# Side-chain replacements in a nanobody directed at a DUF4376 protein

The target was a DUF4376 domain-containing protein from Vibrionales, possibly represented here by a single domain, and the binder was a nanobody. All structures and binding outcomes were computed, and none was tested experimentally.

Target sequence: MISWPSLVKLDGDDELIYVASEQDFQAECSDMILGDDDHLIDSEGDSYSLKSHSNQLSLAKRADQYSVESVTKLIRNHEFQKAEVCLMKIHFLTIEEAIQSLAFERR

Starting nanobody: QVQLVESGGGLVQAGGSLRLSCAASGFSISDDIIAWYRQAPGKEREWVAAINRNGSITKYADSVKGRFTISRDNAKNTVYLQMNSLKPEDTAVYYCYVYDEKDYWGQGTQVTVSA

Numbering is sequential along each chain and follows no antibody scheme. The largely helical target site comprised a polar stretch (Glu69, Ser70, Lys73, Arg76, Asn77), a mostly hydrophobic patch (Phe80, Ala83, Val85, Leu87, Met88), neighboring Gln81 and Lys82, and the loop residue Asp14. Each mutant was made from, and compared with, the best design so far, termed the working design.

## 1. Lys59Met

With Lys59Met, predicted binding suffered. In CDR2, the lysine had hydrogen-bonded to the backbone of target Phe80 and lain against Phe80 and Val85. The mutant could not be placed reliably, perhaps because methionine offers a similar nonpolar chain without a hydrogen-bond donor. Lys59 was retained.

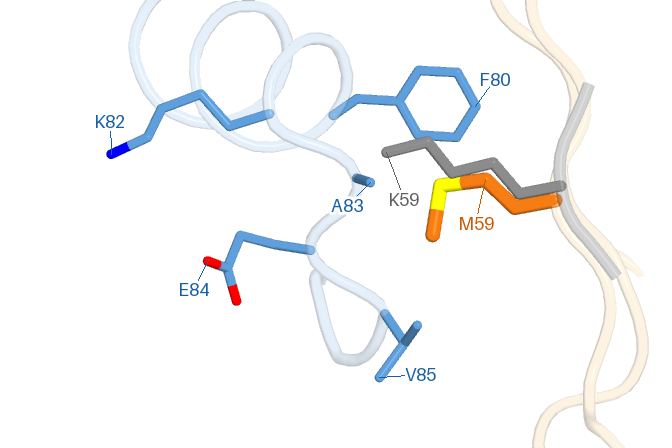
Lys59Met near target Phe80 and Val85, with the old side chain gray, the new one orange and target residues blue. Throughout, dashed lines are the polar contacts of just the one model drawn; the text counts only contacts that most of the models share.

## 2. Asp103Met

Predicted affinity following Asp103Met decreased relative to the working design. This CDR3 aspartate had formed a salt bridge with target Arg76 and a hydrogen bond with His91. Methionine cannot supply the negative charge, which may explain why no dependable binding mode emerged. Asp103 stayed.

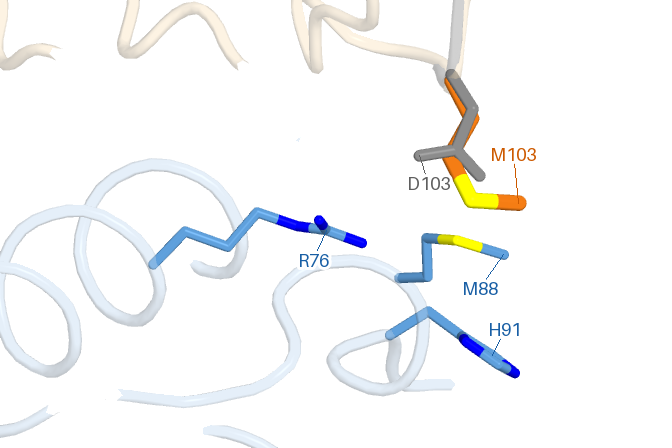
Asp103Met beside target Arg76, Met88 and His91.

## 3. Lys59Tyr

Modelled binding after Lys59Tyr was better than that of the working design. Tyrosine preserved the lysine's contacts with target Phe80 and Val85, and added both packing and a backbone hydrogen bond at Ala83. A ring bearing a hydroxyl plausibly suits this nonpolar surface with its accessible backbone.

Elsewhere, binder Asp31 gained a salt bridge and a backbone hydrogen bond to target Lys73. Binder Tyr97 lost its hydrogen bond to Arg76, and binder Tyr99 exchanged Thr72 and Arg76 for Leu87. The mutant became the working design.

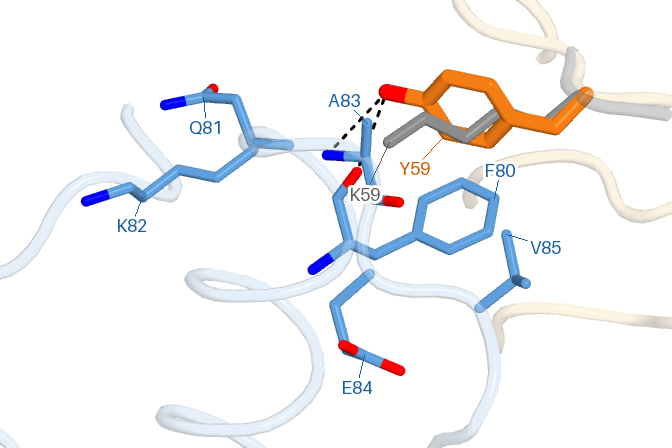
Lys59Tyr alongside the target segment from Phe80 to Val85.

## 4. Asp103Asn

With Asp103Asn, predicted binding suffered severely. The salt bridge to target Arg76 disappeared, and asparagine found no lasting partner. Nearby in CDR3, Asp100 lost its salt bridge to target Lys73 and Glu101 its contact with Ser70. Since asparagine nearly matches aspartate in shape, charge appeared to be what secured this loop. The replacement was discarded.

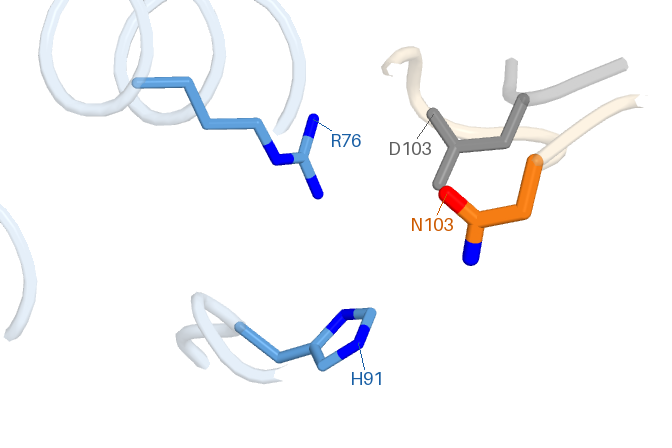
Asp103Asn near target Arg76 and His91.

## 5. Glu101Asn

Computed affinity following Glu101Asn fell far below that of the working design. The CDR3 glutamate had rested against target Glu69 and Ser70, whereas the shorter, neutral asparagine left the binder's placement uncertain. Those contacts alone did not account for so large a loss. Glu101 was kept.

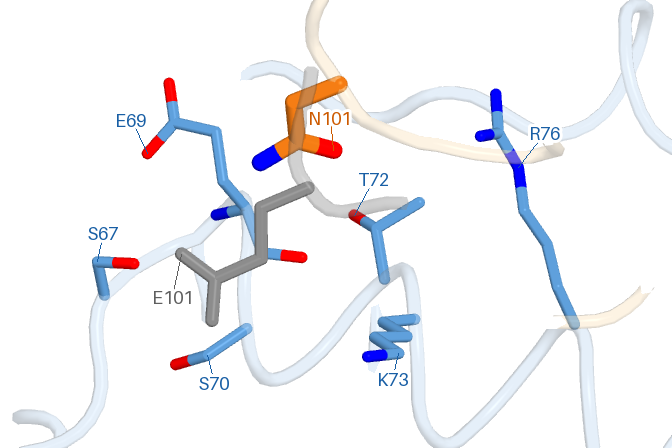
Glu101Asn, laid onto the earlier design's pose, near target Glu69, Ser70 and Lys73.

## 6. Asp100Glu

Predicted binding after Asp100Glu was much worse than that of the working design. The CDR3 aspartate had paired with target Lys73, and the mutant yielded no trustworthy complex. Glutamate keeps the charge but adds a methylene group, suggesting that the position needed the shorter side chain. Asp100 remained.

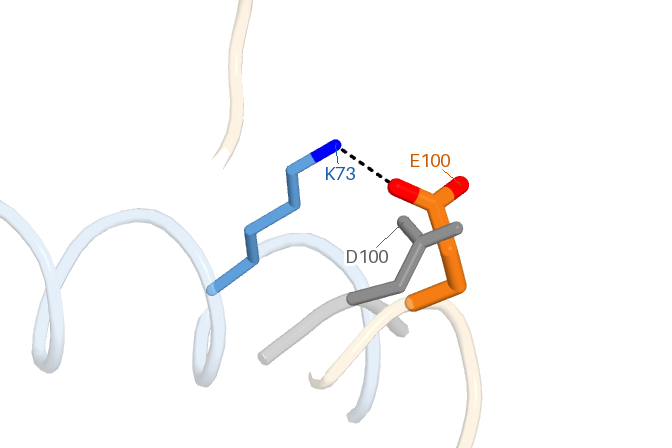
Asp100Glu beside target Lys73.

## 7. Tyr97Arg

With Tyr97Arg, modelled binding suffered greatly, and no reliable arrangement was found. At the base of CDR3, the tyrosine had lain against target Met88. Aromatic rings pack well with methionine, and a flexible, charged arginine was probably a poor substitute. The replacement was dropped.

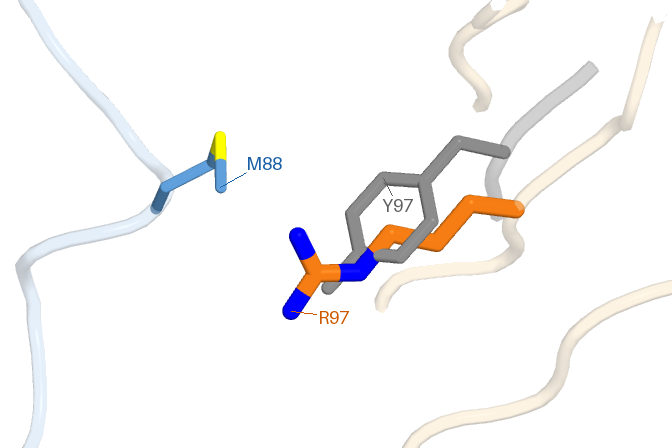
Tyr97Arg next to target Met88.

## 8. Tyr97His

Predicted affinity following Tyr97His decreased sharply against the working design, and the binder could not be positioned with confidence. Histidine is aromatic, but smaller and more polar than tyrosine. Together with the arginine result, this suggested that target Met88 needed a large, fairly hydrophobic partner. Tyr97 stayed.

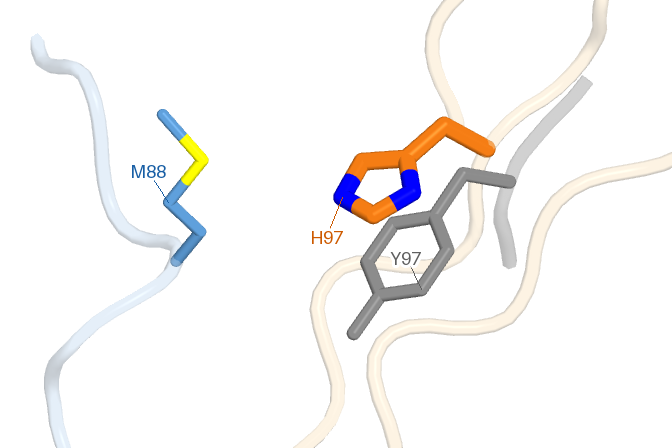
Tyr97His next to target Met88.

## 9. Tyr99Phe

Computed binding after Tyr99Phe surpassed that of the working design. In CDR3, phenylalanine kept the tyrosine's packing with target Leu87 and Met88 and also reached Arg76. The hydroxyl had made no hydrogen bond to the target, so removing it may have let the ring settle into nonpolar surroundings. Phe99 joined Tyr59 in the working design.

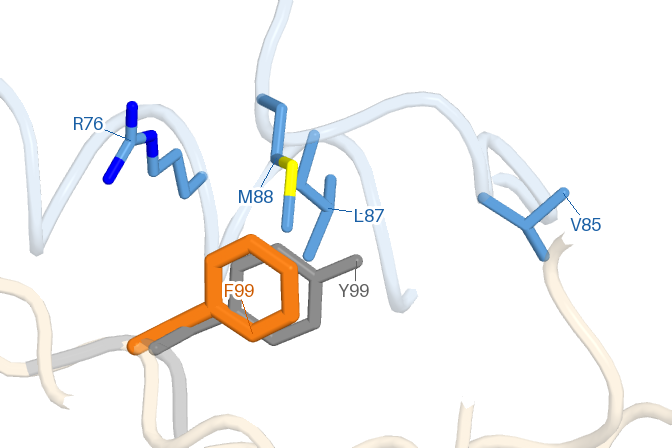
Tyr99Phe among target Arg76, Val85, Leu87 and Met88.

## 10. Arg53Lys

With Arg53Lys, predicted binding was essentially unaffected. Both residues formed a salt bridge from CDR2 to target Asp14, implying that either long, positive side chain could serve. The working design kept Arg53.

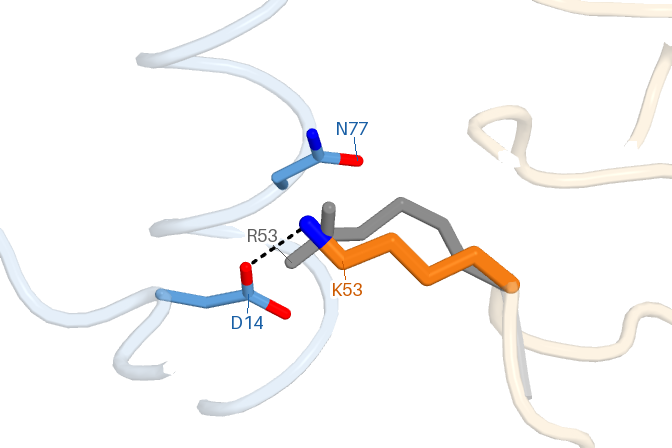
Arg53Lys near target Asp14 and Asn77.

## 11. Asp32Ala

Modelled affinity following Asp32Ala increased over that of the working design. The CDR1 aspartate had formed a salt bridge with target Lys73, while alanine made no persistent contact, so the contacts did not explain the gain. One possibility was that binder Asp31 and Asp100 already satisfied Lys73, and another acid merely crowded like charges. Ala32 was carried forward.

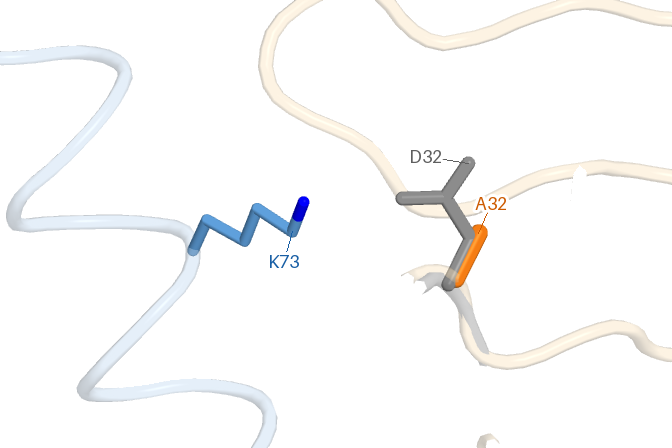
Asp32Ala near target Lys73.

## 12. Ser28Thr

Predicted binding after Ser28Thr was on par with that of the working design. Neither residue at this CDR1 position consistently touched the target, so the extra methyl group presumably had little to act on. Ser28 was retained.

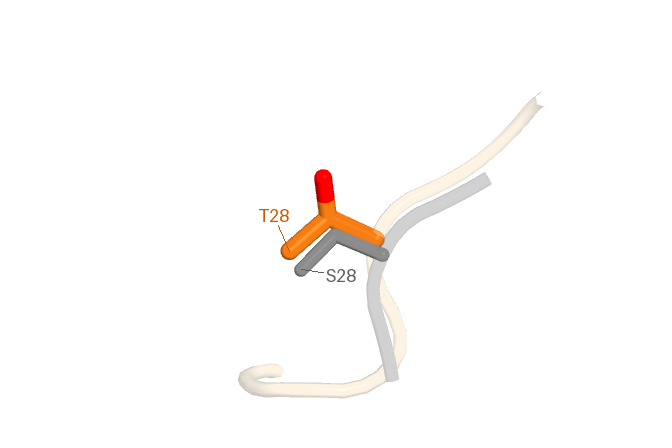
Ser28Thr, with no target residue close enough to be drawn.

## 13. Glu101Arg

With Glu101Arg, computed binding suffered heavily. The glutamate's packing with target Glu69 and Ser70 gave way to an uncertain binding mode. Although arginine might in principle pair with Glu69, the charge reversal may have been unfavorable close to target Lys73. The replacement was rejected.

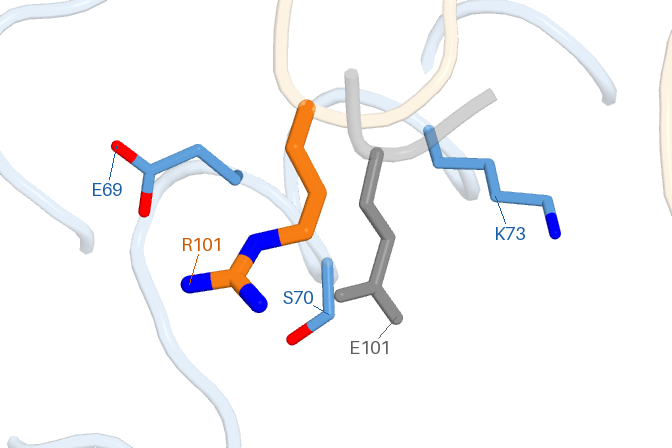
Glu101Arg, laid onto the earlier design's pose, near target Glu69, Ser70 and Lys73.

## 14. Glu101Tyr

Predicted affinity following Glu101Tyr dropped steeply from that of the working design. A bulky ring in place of the glutamate beside target Glu69 and Ser70 gave no dependable complex. Asparagine, arginine and tyrosine all removed a negative charge near target Lys73 and Arg76, a possible common cause, although Glu101 showed no salt bridge. The glutamate stayed.

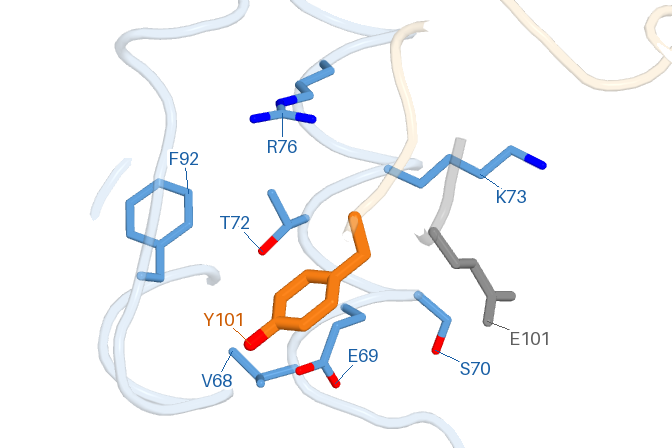
Glu101Tyr, laid onto the earlier design's pose, near target Glu69, Ser70, Lys73 and Arg76.

## 15. Arg53Asn

Modelled binding after Arg53Asn was worse than that of the working design. Asparagine lost the salt bridge to target Asp14 and made no stable contact instead. Binder Asp31 also lost its salt bridge to Lys73, although binder Ile57 gained packing with Phe80. Given that lysine had been tolerated, positive charge with sufficient reach seemed necessary. Arg53 remained.

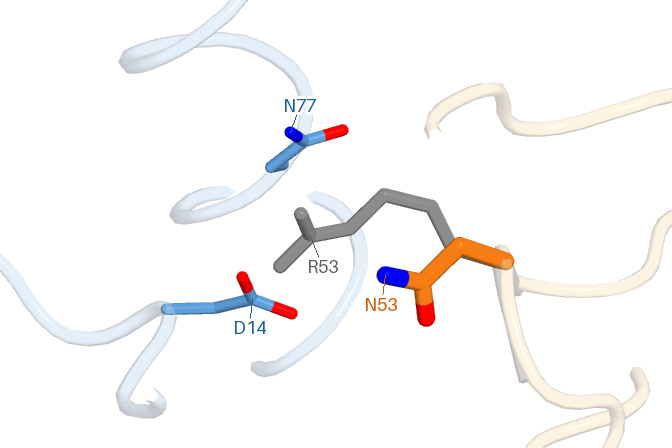
Arg53Asn near target Asp14 and Asn77.

## 16. Ile33Val

With Ile33Val, predicted binding suffered severely, and the complex could not be modelled reliably. The CDR1 isoleucine had nestled against target Asn77, Phe80 and Leu87. Valine is only one carbon smaller, which suggested that this spot had to be filled closely. Ile33 was kept.

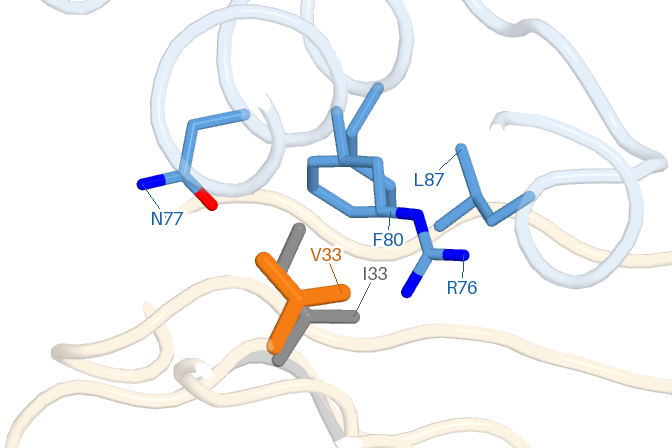
Ile33Val among target Arg76, Asn77, Phe80 and Leu87.

## 17. Asp103Ile

Computed affinity following Asp103Ile decreased greatly relative to the working design. Isoleucine touched target Arg76 but could not reproduce the salt bridge. Binder Tyr59 also lost its hydrogen bond to the Ala83 backbone, and framework Trp105 lost contact with target Met88. As with methionine and asparagine, the missing charge was the likely cause. Asp103 was retained.

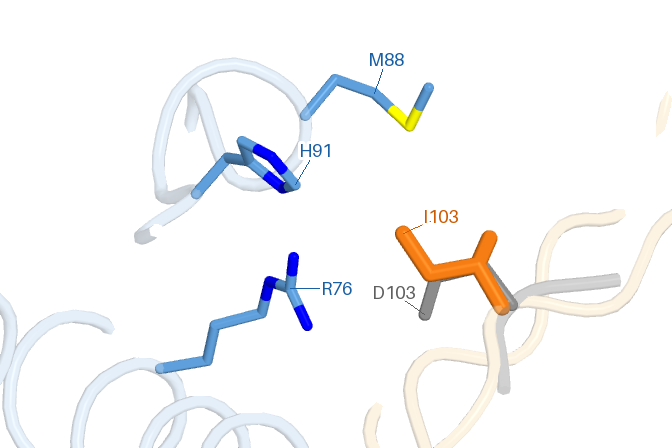
Asp103Ile beside target Arg76, Met88 and His91.

## Final design and preferences of the target

The best design combined Lys59Tyr, Tyr99Phe and Asp32Ala. It was predicted to bind far better than the starting nanobody, with moderate confidence in the modelled interface.

Final nanobody: QVQLVESGGGLVQAGGSLRLSCAASGFSISDAIIAWYRQAPGKEREWVAAINRNGSITYYADSVKGRFTISRDNAKNTVYLQMNSLKPEDTAVYYCYVFDEKDYWGQGTQVTVSA

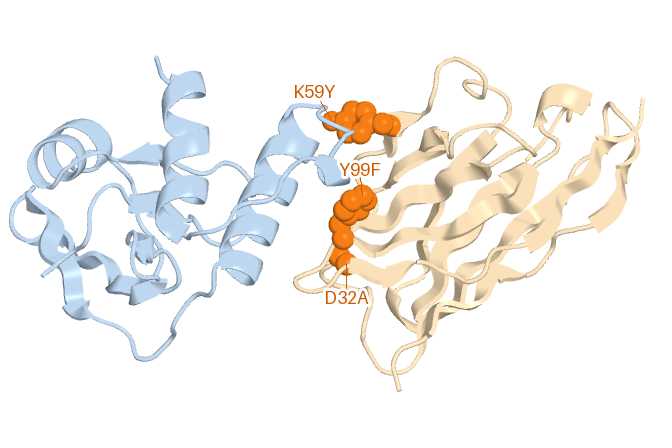
The final complex, with the target pale blue, the binder pale orange and side chains that differ from the start shown as orange spheres.

The predictions favored close hydrophobic packing over the target's nonpolar patch: binder Ile33 against Phe80 and Leu87, Tyr97 against Met88, and Phe99 against Leu87 and Met88. Binder Tyr59 combined packing with hydrogen bonds to the Phe80 and Ala83 backbone. Binder Tyr37, Trp47, Ala50, Asn52 and Trp105 also covered this patch but were not varied.

Around the patch, the predictions favored an acidic CDR3, with Asp100 at target Lys73, Asp103 at Arg76 and Glu101 beside Glu69 and Ser70, plus arginine or lysine at binder position 53 for target Asp14. Binder Asp31 also engaged Lys73, but position 32 fared better as alanine despite giving up a salt bridge. The changes to avoid, according to these models, were removing the charge at binder positions 53, 101 or 103, lengthening Asp100, shrinking Ile33, putting a more polar residue at 97, and leaving position 59 without a hydrogen-bond donor.